Target, the Holliday junction branch migration subunit RuvA from Micrococcaceae: MISSLTGEIQHIGTDNAVIQVAGVGYVFSASPNTLSALRLGSEVTVQTLLMIRDDNPVLFGFGTADEREIFETMMTVSGIGPRIALAVLSVFDPDEVRQHIDQQDDKAFTKVPGIGPKSARRIILELSGKLVPRDEPDQPSTTTSRSKEPAWKDQVQQALIGLGWNEKDALKGIANALETNPDLAESPDVSAALRATLQNLGEGQRRQRL

Starting binder, a 64-residue minibinder: QRRWRNEGFAAAYRPFRALLSELPAETAKEFYEALEDAREARTEEEFRRRMRAIGQRMVEELNQ

This is the structural model for those sequences.
């Protein structure tokens, strides 16, 4: 019924967002992966799926048609509903889902909340041949920083604030991590930087009560 | 409550997911479950409390 919506993002929550189209705000449920790509006030096109749950319409939103395809196809597996299908998209990009199915990697799916070993094997068995690897996509371009600061600094700072550190302690942790591991300043590896910063914050908290 | 904003975490989700991908599958699942529980919090205060617990647990995991 509703296949896509184009409009301005008015709200981004933890499990939903609002897109305003011609004066109407549509709320849609989405995975954290999809929500993380949205910016308030930006105009975007969201791929959608309308479902009726307990007589209530629920709109699901996706960043790409491939995400929607993964969602719909996952739900063809017995015991997989919208909640678990969104959870799959919270852990994996669509290409990763296709790759794990192709490689019969049922253990990878056990990372997903609500998927145990039995359900993971069923996903592999039922979806082999239905979700196949696509042509390898171009790798995402590295975004050049506009400042002389490390490319990862803003992302790590925001992650730490989201995990409950205040801005001062987050920035101090980043600075201390750079002091301890100067090679991080030139690294594009956000996960390594986040790891080093979290390790540093742990030591600081043991010596200092906040 | 259901409309409170979490722009910091939403904007930073992929870096955190990248870190989780380096952990053992069983450990990563526990973090994803905790993240899902946090997203279901009914109040902003409870959400922030659950996110803080996730952060402290990650610190403990990394310092083993």
């Amino acid at each position: 019924m509703i296949s896509s919506l184009t409009g301005e993002i008015q709200h981004i929550g933890t499990d939903n967002a609002v897109i305003q189209v011609a004066g109407v705000g549509y709320v849609f449920s989405a995975s954290p992966n999809t929500l993380s790509a949205l910016r308030l006030g930006s105009e975007v096109t969201v791929q959608t799926l309308l479902m009726i749950r307990d007589d209530n319409p629920v709109l699901f939103g996706f960043g790409t048609a491939d995400e929607r395809e993964i969602f719909e196809t996952m739900m063809t597996v017995s015991g997989i509903g919208p909640r678990i299908a969104l959870a799959v998209l919270s852990v994996f990009d669509p290409d990763e889902v296709r790759q794990h199915i192709d490689q019969q990697d049922d253990k990878a799916f056990t990372k997903v909340p609500g998927i145990g070993p039995k359900s993971a094997r069923r996903i592999i068995l039922e979806l082999s041949g239905k979700l196949v690897p696509r042509d390898e996509p171009d790798q995402p371009s590295t975004t050049t920083s506009r400042s002389k600061e490390p490319a990862w600094k803003d992302q790590v700072q925001q992650a730490l604030i989201g995990l409950g550190w205040n801005e001062k302690d987050a920035l101090k942790g980043i600075a201390n991590a750079l002091e301890t591991n100067p090679d991080l300043a030139e690294s594009p590896d956000v996960s390594a930087a986040l790891r080093a910063t979290l390790q540093n914050l742990g030591e600081g908290q043991r010596r200092q009560r906040l | 409550q259901r409309r409170w904003r979490n722009e910091g975490f939403a904007a930073a989700y992929r870096p955190f997911r990248a870190l989780l991908s380096e952990l053992p599958a069983e450990t990563a699942k526990e973090f994803y479950e905790a993240l899902e529980d946090a997203r279901e919090a009914r109040t902003e205060e409870e959400f922030r409390r659950r996110m803080r617990a996730i952060g402290q647990r990650m610190v403990e995991e990394l310092n083993q």

The three binder helices lay across a largely helical site. It included target Thr14, Pro32 and Asn33, the stretch from Ser90 to Glu96, Lys111 and Pro113, and a surface formed by Leu163, Trp165, Leu194, Arg195 and Leu198. All structures were modelled, and every effect on binding was a computational judgement of the predicted interface, not a measurement.

## Step 1

F16L and E36F were applied to the starting binder. Phe16 had rested against target Leu163, while Glu36 had touched target Pro113 and formed a salt bridge with Arg83. Predicted binding was stronger, and this design became the incumbent. Leu16 kept its partner, and Phe36 spread over target Pro32, Ser90 and Pro113. Nonpolar burial may have outweighed the lost salt bridge, though neither edit was isolated.

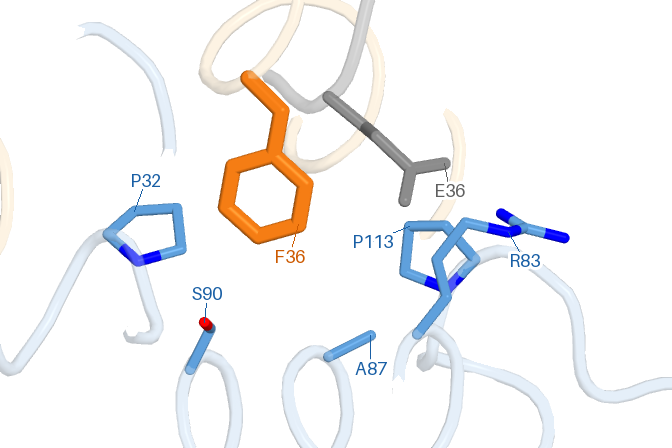
E36F near target Pro32, Arg83, Ser90 and Pro113, with the old side chain gray, the new one orange and target residues blue. Only one of the repeated predictions is pictured each time, with dashes for its possible hydrogen bonds; the description keeps to bonds found in a majority of the models.

## Step 2

A11K, R14K and P15R replaced residues that had touched target Gln158, Asn33 (faintly) and Ala159, respectively. The modelled interaction became much weaker, and the incumbent stayed. Lys11 made a backbone hydrogen bond with target Ala159 and Arg15 hydrogen-bonded to Gln155, while Lys14 had no lasting partner. Long, charged side chains may have fitted poorly against this target helix.

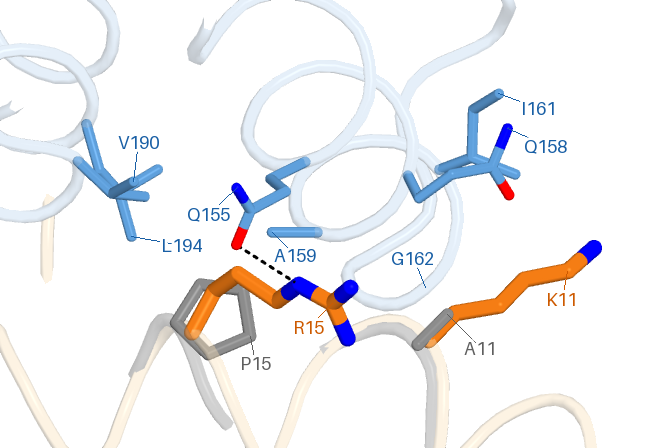
P15R and A11K beside target Gln155, Gln158 and Ala159.

## Step 3

The edits were K29F, F36Q and M51Y. Lys29 had contacted target Lys111, Pro113 and the Ile115 backbone; Phe36 had covered Pro32, Ser90 and Pro113; Met51 had touched Leu163. Predicted binding fell sharply, and the edits were discarded. The binder moved, bringing Phe29 against target Lys118, Arg121, Arg122 and Leu125, and Gln36 against Arg121. Tyr51 retained target Leu163. Losing both holds on target Pro113 probably contributed.

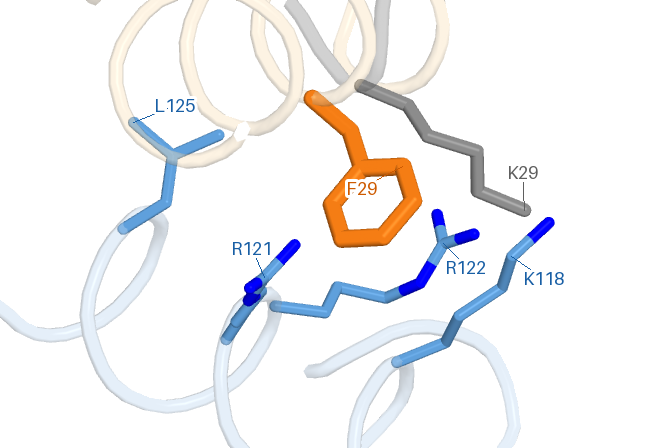
K29F near target Lys118, Arg121, Arg122 and Leu125, with the old binder overlaid on the new pose.

## Step 4

A10L, R17E and R39K came together. Ala10 had touched target Ser36. Arg17 had bonded to the target's Val91 backbone, Asp93 and Glu96, and Arg39 to its Gly13 and Thr14 backbone. The variant was rejected, with far weaker predicted binding. In a displaced pose, Leu10 met target Thr76, Glu17 paired with Arg68, and Lys39 was unengaged. Reversing the charge opposite an acidic patch was a likely cause.

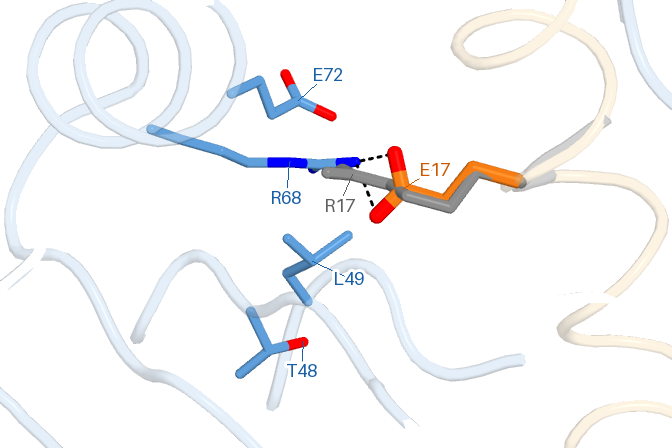
R17E near target Arg68 and Glu72, with the old binder overlaid on the new pose.

## Step 5

This step combined Y13Q, A28E and K29R. Tyr13 had touched target Asn33 and hydrogen-bonded to the Ser90 backbone; Ala28 and Lys29 had both adjoined target Lys111. The modelled interaction weakened greatly, leaving the incumbent in place. Glu28 gained a salt bridge with target Lys111, but Gln13 and Arg29 only grazed the target. The new ion pair apparently could not replace their backbone hydrogen bonds.

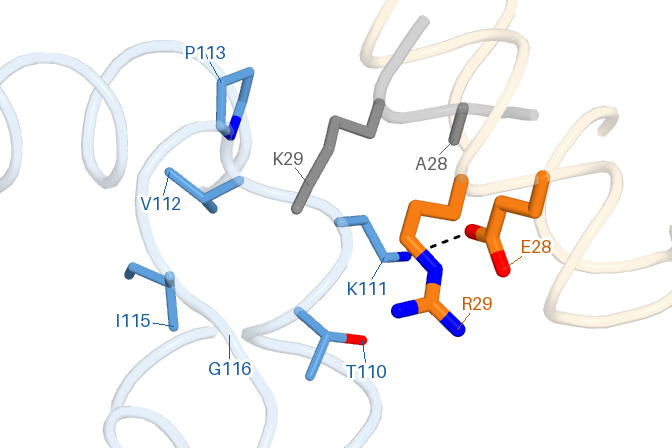
K29R and A28E near target Thr110, Lys111, Pro113 and Ile115.

## Step 6

F9M, A12L and G55N altered Phe9, which had lain on target Pro32, Ala12, beside target Gly162 and Leu163, and Gly55, loosely near Leu163 and Trp165. Much weaker predicted binding ruled the set out. Met9 left target Pro32, and Asn55 hydrogen-bonded to Trp165. Leu12 contacted target Ala159 and Leu163 while binder Leu16 and Ile54 lost Leu163, suggesting that added bulk crowded them away.

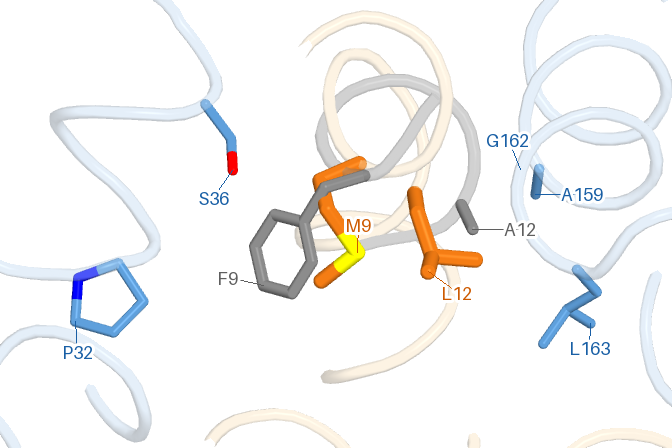
A12L and F9M near target Pro32, Ser36, Ala159 and Leu163.

## Step 7

The edits were A25I, K29E and N63L. Ala25 and Lys29 had flanked target Lys111, and Asn63 had brushed Gln199 and nearby residues. Predicted binding was weaker, so the incumbent remained. The binder repositioned, with Leu63 against target Gln199, Gly202 and Arg206 but Ile25 and Glu29 disengaged. The gain at the binder's end seemingly did not offset releasing target Lys111.

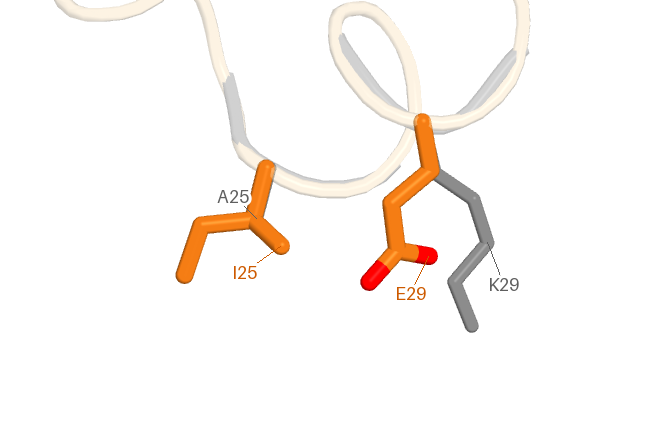
K29E and A25I, with the old binder overlaid on the new pose and no target residue near enough to draw.

## Step 8

R17N and A28D changed the arginine paired with target Asp93 and Glu96 and the alanine beside target Lys111. The modelled interaction was markedly weaker, and neither edit was kept. Asp28 still touched target Lys111, but Asn17 only skimmed Val91 and Glu96. Together with step 4, this suggested that position 17 needed length and positive charge.

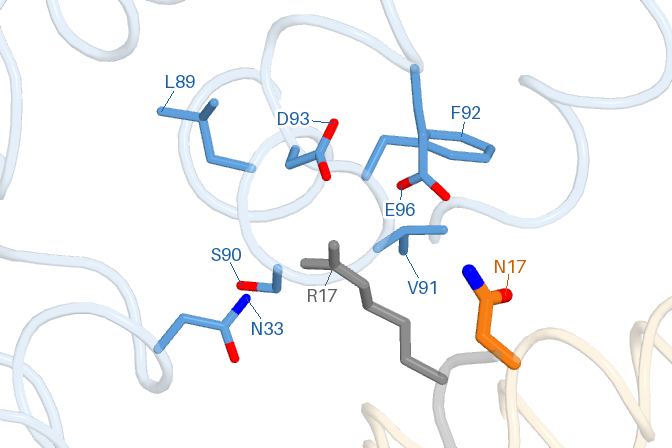
R17N facing target Val91, Asp93 and Glu96.

## Step 9

Y13H, S21D and Y32F were tested together. Tyr13 had bonded to the target's Ser90 backbone, the Ser21 backbone had bonded to target Lys111, and Tyr32 had covered target Val91 and Pro113. Predicted binding dropped steeply, and the incumbent stood. These contacts survived, so they did not explain the drop. Asp21 formed a salt bridge with target Lys111 but also approached Glu96, where repulsion was possible.

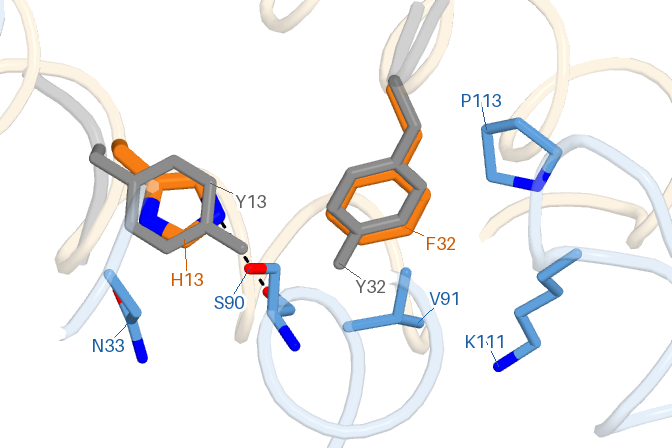
Y32F and Y13H near target Ser90, Val91, Lys111 and Pro113.

## Step 10

L16R, L23Y and E33Y replaced Leu16, against target Leu163, Leu23, marginally near target Lys111 and Arg195, and Glu33, against target Pro113. The design was dropped for far weaker predicted binding. No reliable placement emerged, so new contacts could not be assigned. Burying arginine against a leucine surface was a plausible penalty.

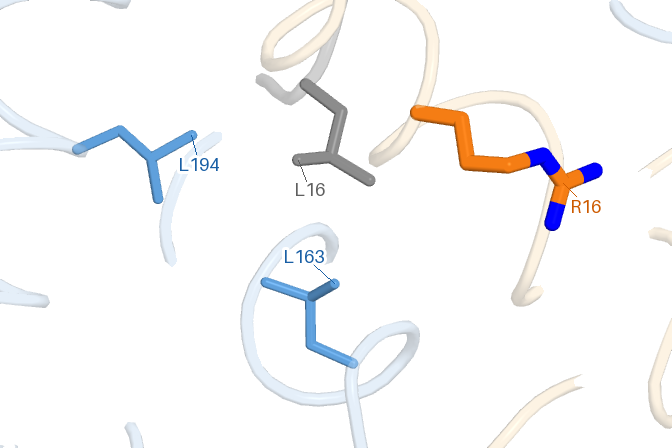
L16R with target Leu163 and Leu194.

## Step 11

The edits were A10E, R39K and E40Q. Ala10 had touched target Ser36, Arg39 had engaged Gly13, Thr14, Pro32 and Leu35, and Glu40 had grazed Thr14. The modelled interaction weakened, and the incumbent was retained. Glu10 kept target Ser36 and Gln40 stayed peripheral. Lys39 held only target Thr14, perhaps because lysine lacks arginine's broad hydrogen-bonding head.

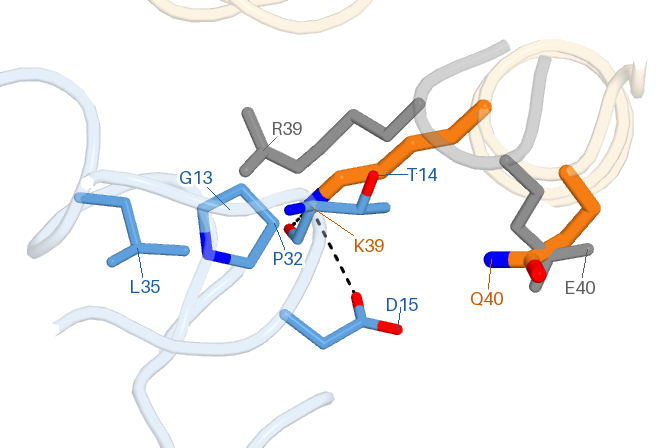
R39K and E40Q near target Gly13, Thr14, Asp15 and Pro32.

## Step 12

A10L, K29N and Y32F changed Ala10, at target Ser36, Lys29, at target Lys111, Pro113 and Ile115, and Tyr32, at target Val91 and Pro113. Predicted binding strengthened, making this the incumbent. Leu10 reached target Pro32 and Leu35, Asn29 hydrogen-bonded to the Thr110 backbone, and Phe32 kept its partners. Nonpolar contact and a short hydrogen-bond donor may both have helped. A10L and Y32F had appeared in steps 4 and 9, suggesting that their companion edits drove those losses.

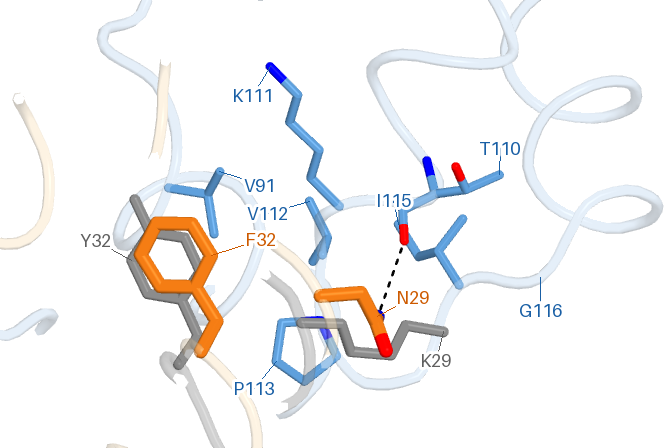
K29N and Y32F near target Val91, Thr110, Lys111 and Pro113.

## Step 13

R14Y, M51F and N63H followed. Arg14 had by then hydrogen-bonded to target Asn33 and Ser36, Met51 had touched Leu163, and Asn63 had lain loosely by Gln199. The modelled interaction was substantially weaker, and the incumbent stayed. Tyr14 turned to target Gln155, Phe51 met Gly162 and Leu163, and His63 made little contact. Binder Arg17 also lost its salt bridge with target Asp93, but no single cause was clear.

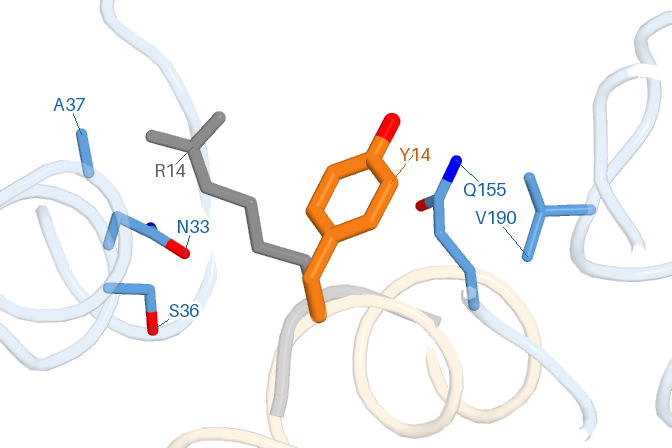
R14Y near target Asn33, Ser36 and Gln155.

## Step 14

The edits were N6A, L10R and L16A. Asn6 had hydrogen-bonded to the target's Ile12 backbone, Leu10 had covered target Pro32 and Leu35, and Leu16 had met target Leu163. Predicted binding weakened greatly, and the set was rejected. Ala6 touched target Gly13, and Arg10 lay along Ile12, Leu35 and Ser36. Ala16 no longer reached target Leu163, probably leaving a hydrophobic gap.

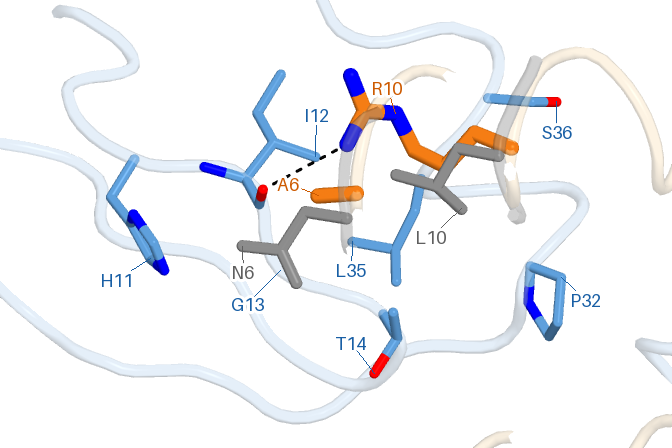
L10R and N6A near target Ile12, Gly13, Pro32 and Leu35.

## Step 15

N6A was paired with P15A and S21L. Asn6 had contacted target Ile12 and Gly13, Pro15 had touched target Gln155, Ala159 and Val190, and the Ser21 backbone had bonded to target Lys111. The modelled interaction grew stronger, giving a new incumbent. Ala6 kept target Gly13, Ala15 made only light contacts, and Leu21 added target Phe92 while preserving the backbone bond. That nonpolar contact and removal of a helical proline may have helped. N6A now seemed an unlikely cause of the loss in step 14.

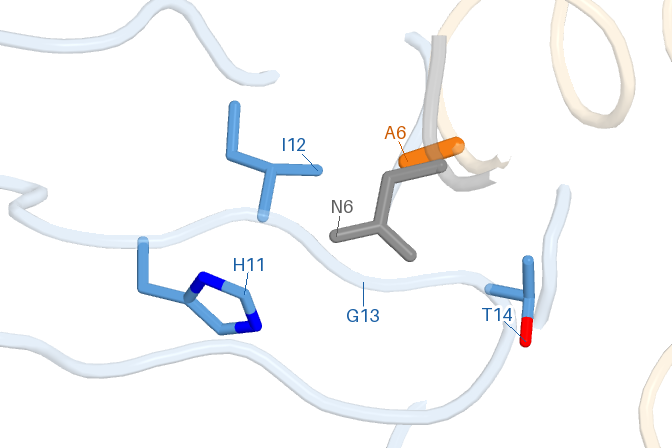
N6A beside target Ile12, Gly13 and Thr14.

## Final design

The step 15 design was best overall, with a confidently modelled interface and far stronger predicted binding than the start. It carried N6A, A10L, P15A, F16L, S21L, K29N, Y32F and E36F.

Final binder: QRRWRAEGFLAAYRALRALLLELPAETANEFFEALFDAREARTEEEFRRRMRAIGQRMVEELNQ

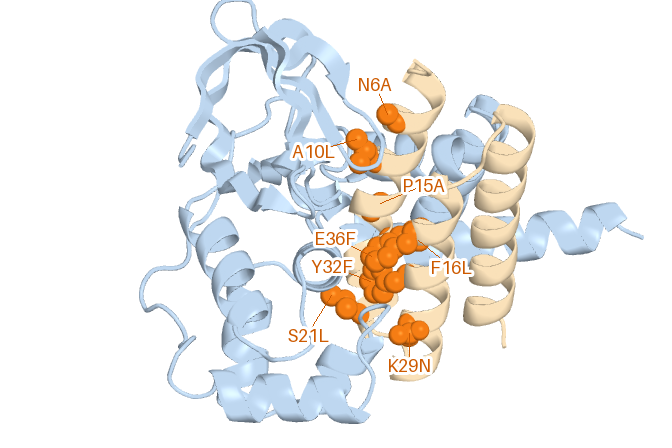
The final complex, with the target pale blue, the binder pale orange and side chains that differ from the start as orange spheres.

## What the predictions favored

Although edits were always grouped, the predictions favored nonpolar contact over several patches. Binder Phe9 and Leu10 covered target Pro32, Phe32 and Phe36 shared target Pro113, and Leu21 met target Phe92. Binder Leu16, Leu19, Met51, Ile54, Met58, Val59 and Leu62 lined the surface formed by target Leu163, Trp165, Leu194 and Leu198.

The favored polar anchors were binder Tyr13 at the target's Ser90 backbone, Arg17 at its Val91 backbone and Glu96, and Asn29 at its Thr110 and Val112 backbone. Arginine was preferred at binder position 39, and the unedited binder Glu22 paired with target Arg195.

The predictions disfavored designs with added bulk at binder positions 11, 12, 15 and 25, charge at 10 or 16, alanine at 16, acids at 21, 28 or 29, or a replacement for Tyr13, Arg14 or Arg17. New salt bridges with target Lys111 did not rescue the designs that gained them.